User: I have a 79-residue minibinder designed against the DNA repair protein RecO from Candidatus Tagabacteria.

Target sequence: MSYRVYTTEAVILKKADIGEADKLFSFFTKDFGRLEIKAQGARYLKSKLRYHLSGRAILKISFVGSNGEYWRLVGCNEQIVFDNIKNDFLKTKSTERVLSFVERLIQGQQKDEKLWNALVESFVLINTRSFACFDLKKFEQEMFAKFLAELGYGGADIESALEKSML

Starting binder: MFPFFGRFSPEDRKELLRLLKKFKRLIKSGSSKEVRKAAFEELKKFIKKLRKEYPKFLNSAKGQTDFFIFIFMYVFDEV

Predicted complex (target, then binder):
Amino acid sequence: MSYRVYTTEAVILKKADIGEADKLFSFFTKDFGRLEIKAQGARYLKSKLRYHLSGRAILKISFVGSNGEYWRLVGCNEQIVFDNIKNDFLKTKSTERVLSFVERLIQGQQKDEKLWNALVESFVLINTRSFACFDLKKFEQEMFAKFLAELGYGGADIESALEKSML
Amino acid sequence: MFPFFGRFSPEDRKELLRLLKKFKRLIKSGSSKEVRKAAFEELKKFIKKLRKEYPKFLNSAKGQTDFFIFIFMYVFDEV
């Protein structure tokens, strides 16, 4: 068997330690929806990946595997860096809330190009606009409404959306 | 912040906030999924009651969206 290398744009939704030295990353990807991808050990975690996997950039990731439980990360670099988010505590917290909202509502591995575009737009706007704290919270409310509409929760499914996001 | 909240009776607002505060505490304490699910079922039952009592608002697309966002921001606000 050969290992095909896949490449996509991605953002980090979540990370967790697995085993002694590995991390499991949950990515939202442009081309493959949500994926769970293992980053090997101290080599990746202590070098470039820790820097690039901060959740404040659009990444380009490469991954392989198919015979194990997880995809395996083989490359990662920053494609778009949001410098103003990195240097602003309020923008950093806003981005974290946006990512948490999306992470709790994405339950499958389906590609969702409209959601991807909306998420990237939200980061671009958080990065480029001047906000007071209350303006950021209002902007987040507007973006969350967009995300709900794209995910199909804008109808009679509030209890289902709450269950998916809360549990 | 959300004008719809004033449309609920004082009793319904109090009960909604009680249930949300309870759930927020469970999230902050790192409670198991089983414990959170039990508290969520209590909240879910109350939300169904509210939909019966305030159908024009809570069955509209905008009302449901605003209500969900309110709940999400209340529960997951770190303040």

How does it sit on the target?

Expert: Every structure and binding outcome here is a computer prediction, not a measurement. The binder's helix 5 lies along a largely hydrophobic, helical surface. Its F68, I69, F72 and M73 cover target residues including F101, L105, F144 and L148, while its V75 and F76 meet target M166. From binder helix 3, F40 rests against target L162, E163, M166 and L167, and R51 forms a salt bridge with target E159.

User: Take that as the parent, to be replaced whenever a mutant does better. Does binding rise with A61V?

Expert: No, predicted binding stays about flat. In helix 5, A61 has no steady target contact. Valine reaches G154 in a target loop, but this small added contact seems to count for little.

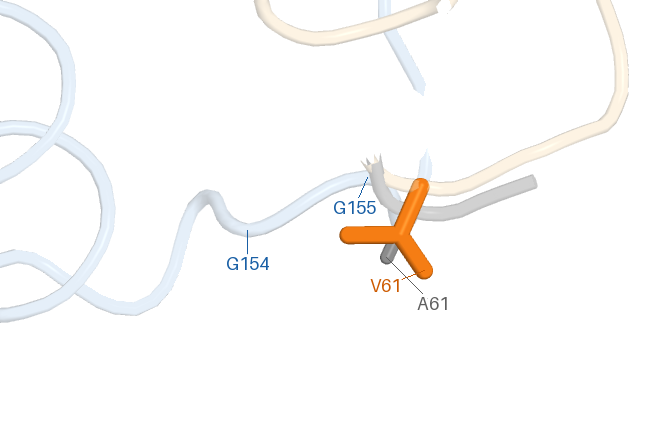
A61V near target G154 and G155, with the old side chain gray, the new one orange and target residues blue. These views use one predicted model apiece and draw its polar contacts as dashes; the text goes by what most predictions agree on, which may be fewer bonds.

User: Is R36M beneficial, detrimental or neutral?

Expert: Neutral, by prediction. R36 in helix 3 hydrogen-bonds to the backbone of target L167. Methionine cannot make that bond and only grazes L167, so the bond appears dispensable.

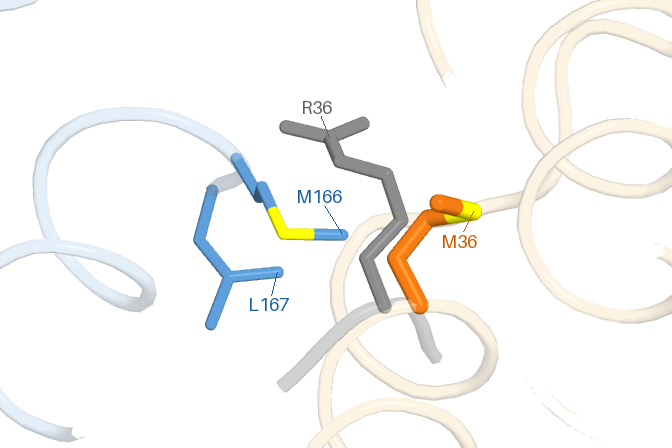
R36M beside target M166 and L167.

User: Would K37E/R51L/F67P/F68R bind any differently from the parent?

Expert: Yes, far more weakly in the prediction, and it has no reliable placement on the target. In the parent, F68 nestles among target F101, L105, L148, I158, A161, L162 and S165. Arginine would bury a charge there, proline could distort helix 5, and R51L removes the salt bridge to target E159. Any of these might contribute.

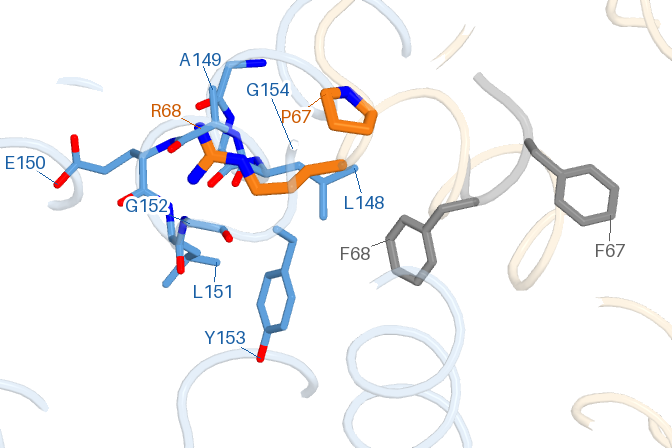
F68R and F67P, laid onto the earlier design's pose, with target K146 through G154.

User: How would K33R change engagement with the target?

Expert: It is predicted to strengthen it. K33 in helix 3 hardly reaches target L167, whereas arginine lies against that residue and hydrogen-bonds to its backbone. The longer reach and broader hydrogen-bonding group probably explain the gain. This mutant becomes the parent.

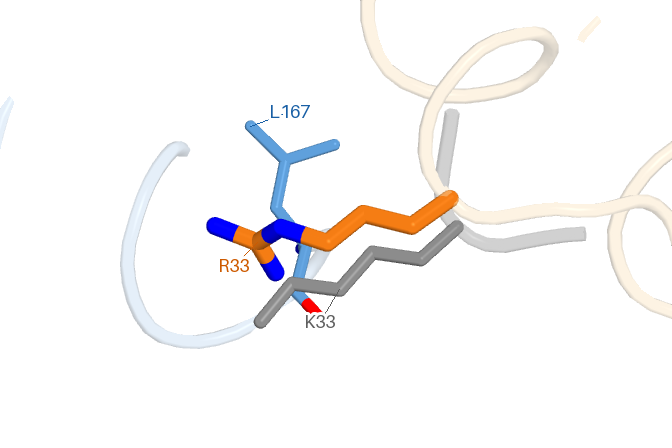
K33R next to target L167.

User: Is it fair to say V75A outperforms the new parent?

Expert: No, it is predicted to underperform. Both valine and alanine touch target M166 from helix 5, but alanine has two fewer methyl groups and presumably covers the methionine less well.

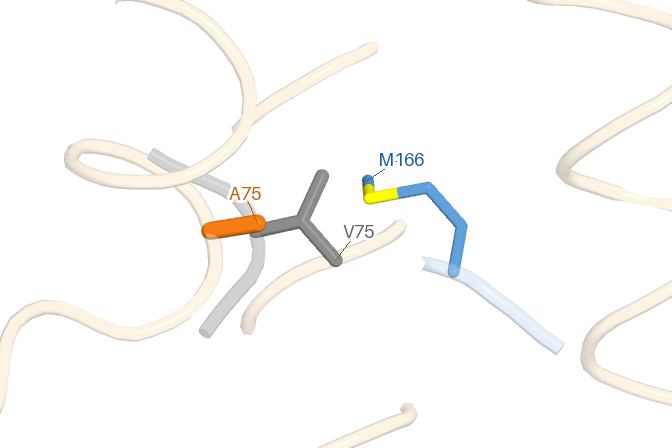
V75A against target M166.

User: Does K44N/K48Y/Q64Y/F72W raise binding?

Expert: No, predicted binding falls. In helix 3, two lysines near the acidic target E159 give way to uncharged residues. In helix 5, Y64 loses glutamine's hydrogen bond to the backbone of target I158, and W72 trades target R104 and S165 for F144 and M166. No single change can be blamed.

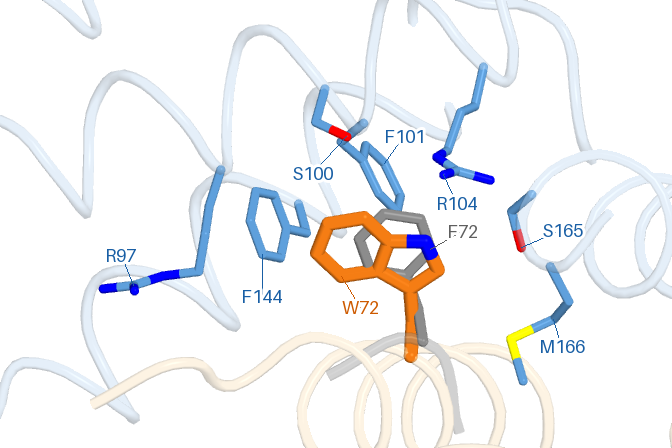
F72W among target F101, R104, F144, S165 and M166.

User: Which label fits F76M: beneficial, detrimental or neutral?

Expert: Detrimental, as modelled. At the end of helix 5, methionine touches target R104 and M166 just as phenylalanine does, so the contacts alone don't explain it. A flat, rigid ring may fit against those long side chains better than a flexible chain.

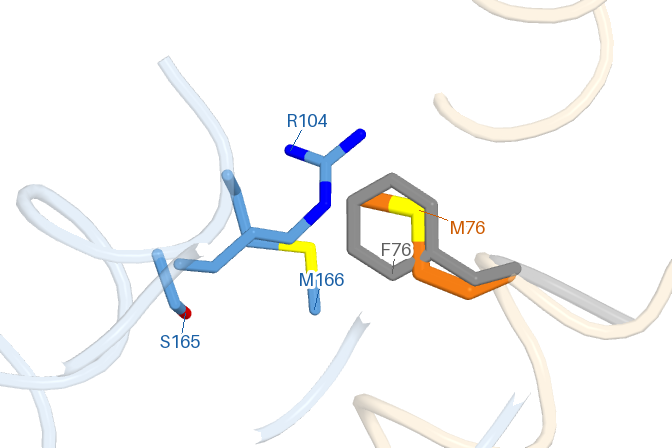
F76M with target R104, S165 and M166.

User: Would K37W make any difference to binding?

Expert: Essentially none is predicted. Lysine and tryptophan both lean on target L167 from helix 3, and the large ring finds no new partner.

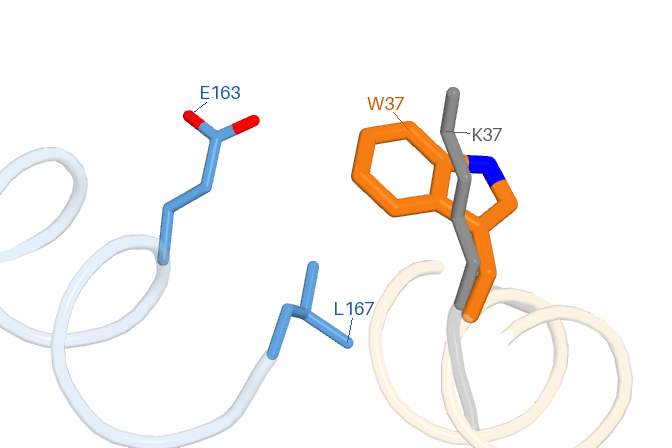
K37W near target E163 and L167.

User: What does F72Y do to engagement?

Expert: It strengthens predicted engagement. The ring keeps its contacts with target F101, R104 and S165 and adds F144, while the new hydroxyl allows a hydrogen bond to R104. Tyrosine seems suited to a spot where hydrophobic surface meets a charged side chain. Binder R36 loses its backbone hydrogen bond, but the mutant still takes over as parent, carrying K33R and F72Y.

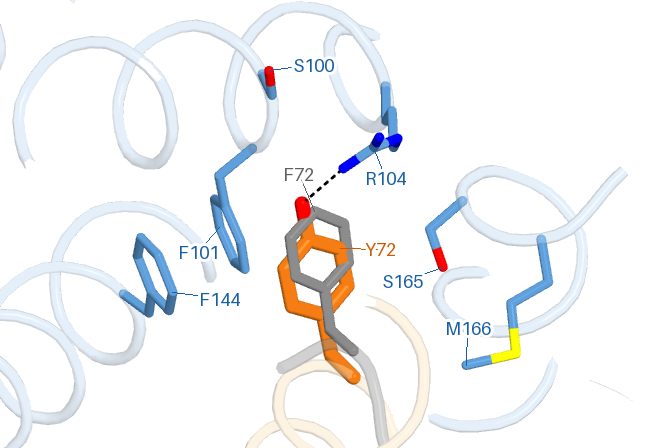
F72Y among target F101, R104, F144 and S165.

User: Would I be correct that R36A/T65L/V75L/F76Y beats this parent?

Expert: No, its predicted binding is far weaker. R36 has little contact left to lose. In helix 5, L65 keeps target L148 but loses A145, while L75 and Y76 retain their predecessors' partners. Three larger side chains on one helix may spoil its seating, though the contacts don't settle the cause.

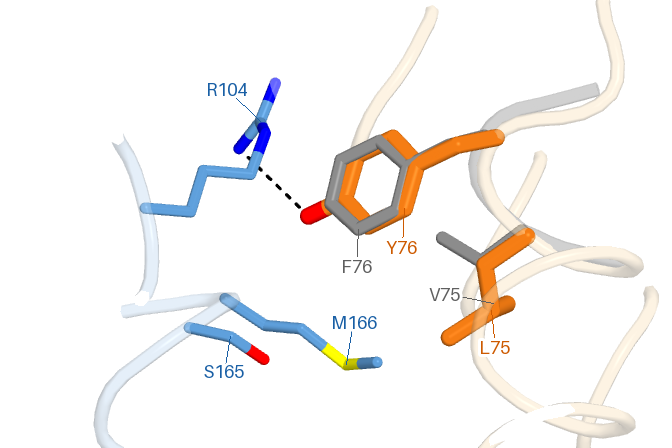
F76Y and V75L with target R104, S165 and M166.

User: Does binding go up with R51K?

Expert: No, it stays about level in the prediction. Lysine preserves the salt bridge from helix 3 to target E159, so either positive side chain appears to serve.

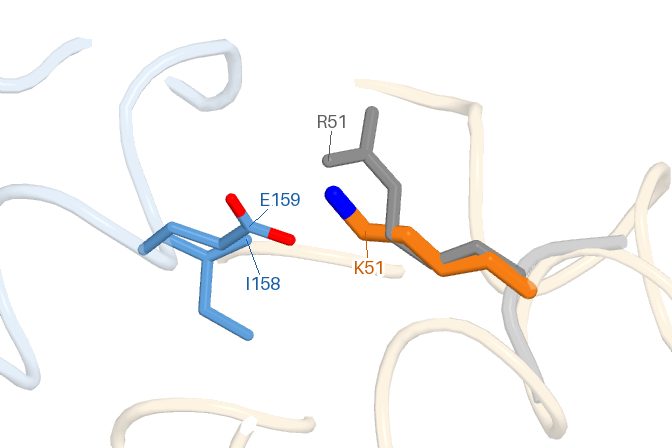
R51K near target I158 and E159.

User: How would you label F68Y?

Expert: Detrimental to predicted binding. Tyrosine gains a hydrogen bond to target S165 but loses contact with L105, and binder R33, Q64 and F67 each lose an interaction too. Unlike the site around binder Y72, this pocket is almost entirely nonpolar, and accommodating a hydroxyl probably costs more than the bond returns.

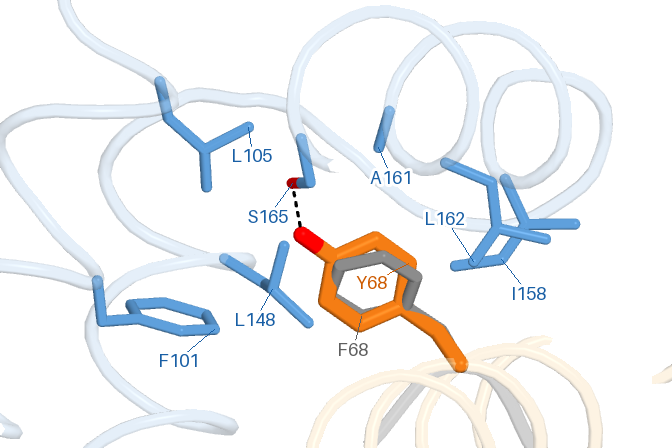
F68Y amid target F101, L105, L148, I158, A161, L162 and S165.

User: Would R36F/A61S/F67D/M73Y bind differently from the parent?

Expert: Yes, it is predicted to bind much more weakly, and its position on the target is uncertain. Aspartate puts a charge where F67 lies against the hydrophobic target I158, and tyrosine may crowd the space M73 fills beside target Q141 and F144. Both are plausible causes, but neither is isolated.

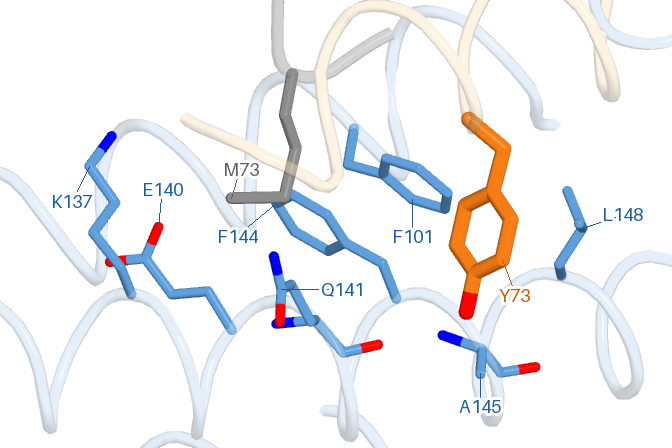
M73Y, laid onto the earlier design's pose, near target F101, Q141, F144 and A145.

User: How does F68M affect engagement?

Expert: It weakens it, according to the prediction. Methionine keeps most of the pocket contacts but, like tyrosine, misses target L105. Binder Y72 also loses its hydrogen bond to target R104. Being hydrophobic is apparently not enough here, and phenylalanine's shape seems to matter too.

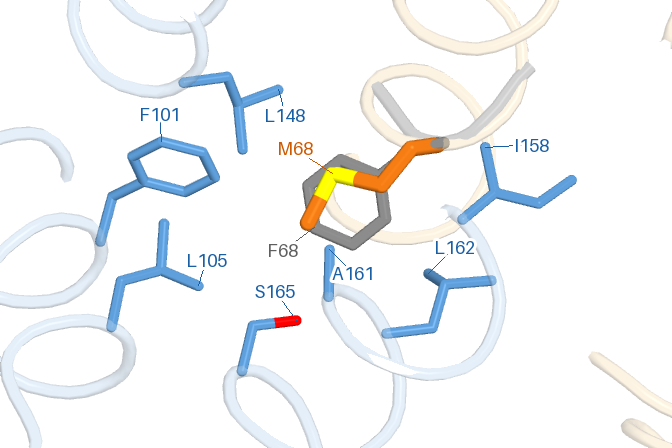
F68M amid target F101, L105, L148, I158, A161 and L162.

User: Can we say K48R outperforms the parent?

Expert: No, the two are predicted to be on par. K48 in helix 3 already touches target E159. Arginine forms a salt bridge with it, but binder R51 loses its own, so the glutamate seems merely to swap partners.

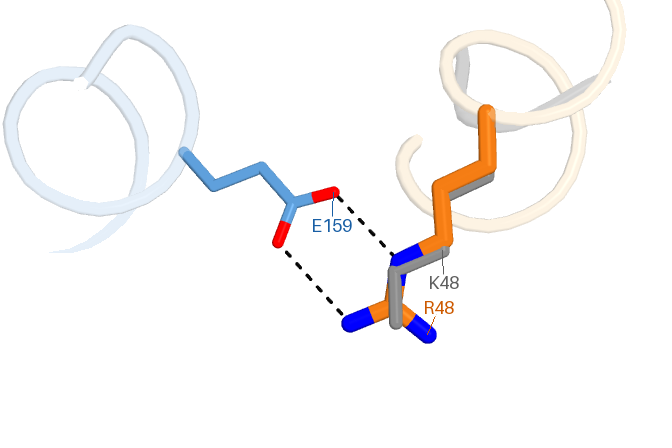
K48R beside target E159.

User: Does F23L/A61L/F76V/D77E increase binding?

Expert: No, predicted binding drops sharply. L23 in helix 2 pulls back from target M166, and V76 loses it altogether. L61 reaches target G154, while E77 touches target R97 in place of aspartate's salt bridge to K137. Binder Y72 also loses its hydrogen bond. Removing two rings from around M166 is a likely cause, though the changes cannot be separated.

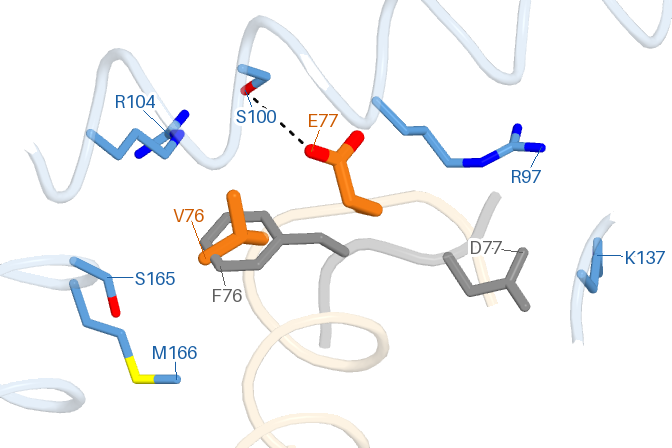
F76V and D77E with target R97, R104, K137 and M166.

User: Is K37R/F40L/K48R/R51K beneficial, detrimental or neutral?

Expert: Beneficial, by prediction, so it replaces the parent. All four changes lie in helix 3. R37 stays on target L167, and L40 keeps target L162, E163 and L167 while releasing M166. R48 takes over the salt bridge to target E159 as K51 withdraws. Binder R36 gains a hydrogen bond to the backbone of target M166, and binder R33 loses its bond to L167. K48R and R51K each make little difference alone, so the gain could come from K37R, F40L or the combination.

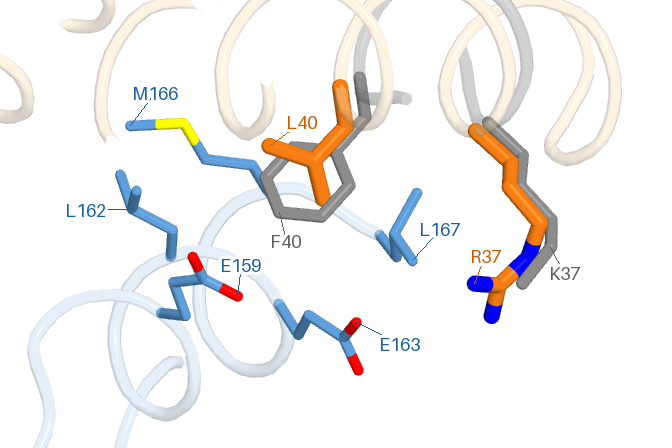
F40L and K37R with target E159, L162, E163, M166 and L167.

User: Which design is best overall?

Expert: That last mutant, which carries K33R/K37R/F40L/K48R/R51K/F72Y. It is predicted to bind far better than the starting design, with a confidently modelled interface.

Final binder: MFPFFGRFSPEDRKELLRLLKKFKRLIKSGSSREVRRAALEELKKFIRKLKKEYPKFLNSAKGQTDFFIFIYMYVFDEV

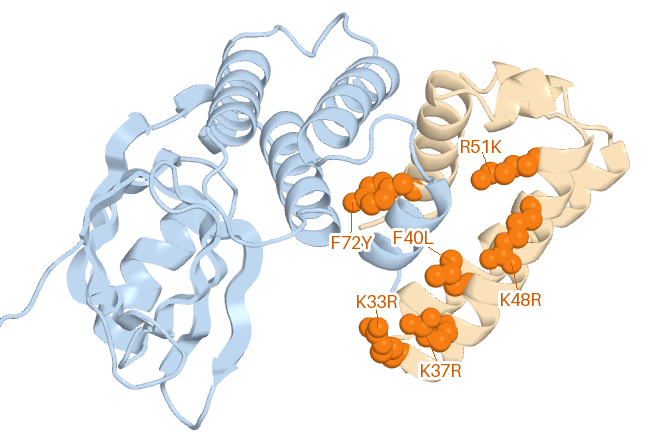
The final complex, with the target pale blue, the binder pale orange and the side chains that differ from the start as orange spheres.

User: So what does this target want from a binder?

Expert: The predictions favor a closely fitted hydrophobic face on binder helix 5. They prefer phenylalanine at 68, in the pocket lined by target F101, L105, L148 and L162, and tyrosine at 72, where it can both pack and hydrogen-bond to target R104. F76 and V75 do better beside target M166 than the replacements tried. Binder F67, I69 and M73 complete this face, though none is tested alone.

On helix 3, the predictions favor arginine at 33 near target L167. The best design also has leucine at 40 against target L162 and positive side chains at 44 and 48 facing target E163 and E159. Binder positions 36, 37 and 61 tolerate the single changes tried.

The predictions argue against a hydroxyl at 68, methionine at 68 or 76, and shrinking 75. Charge or proline at 67 or 68 also looks risky, although that evidence comes only from mutants with several changes.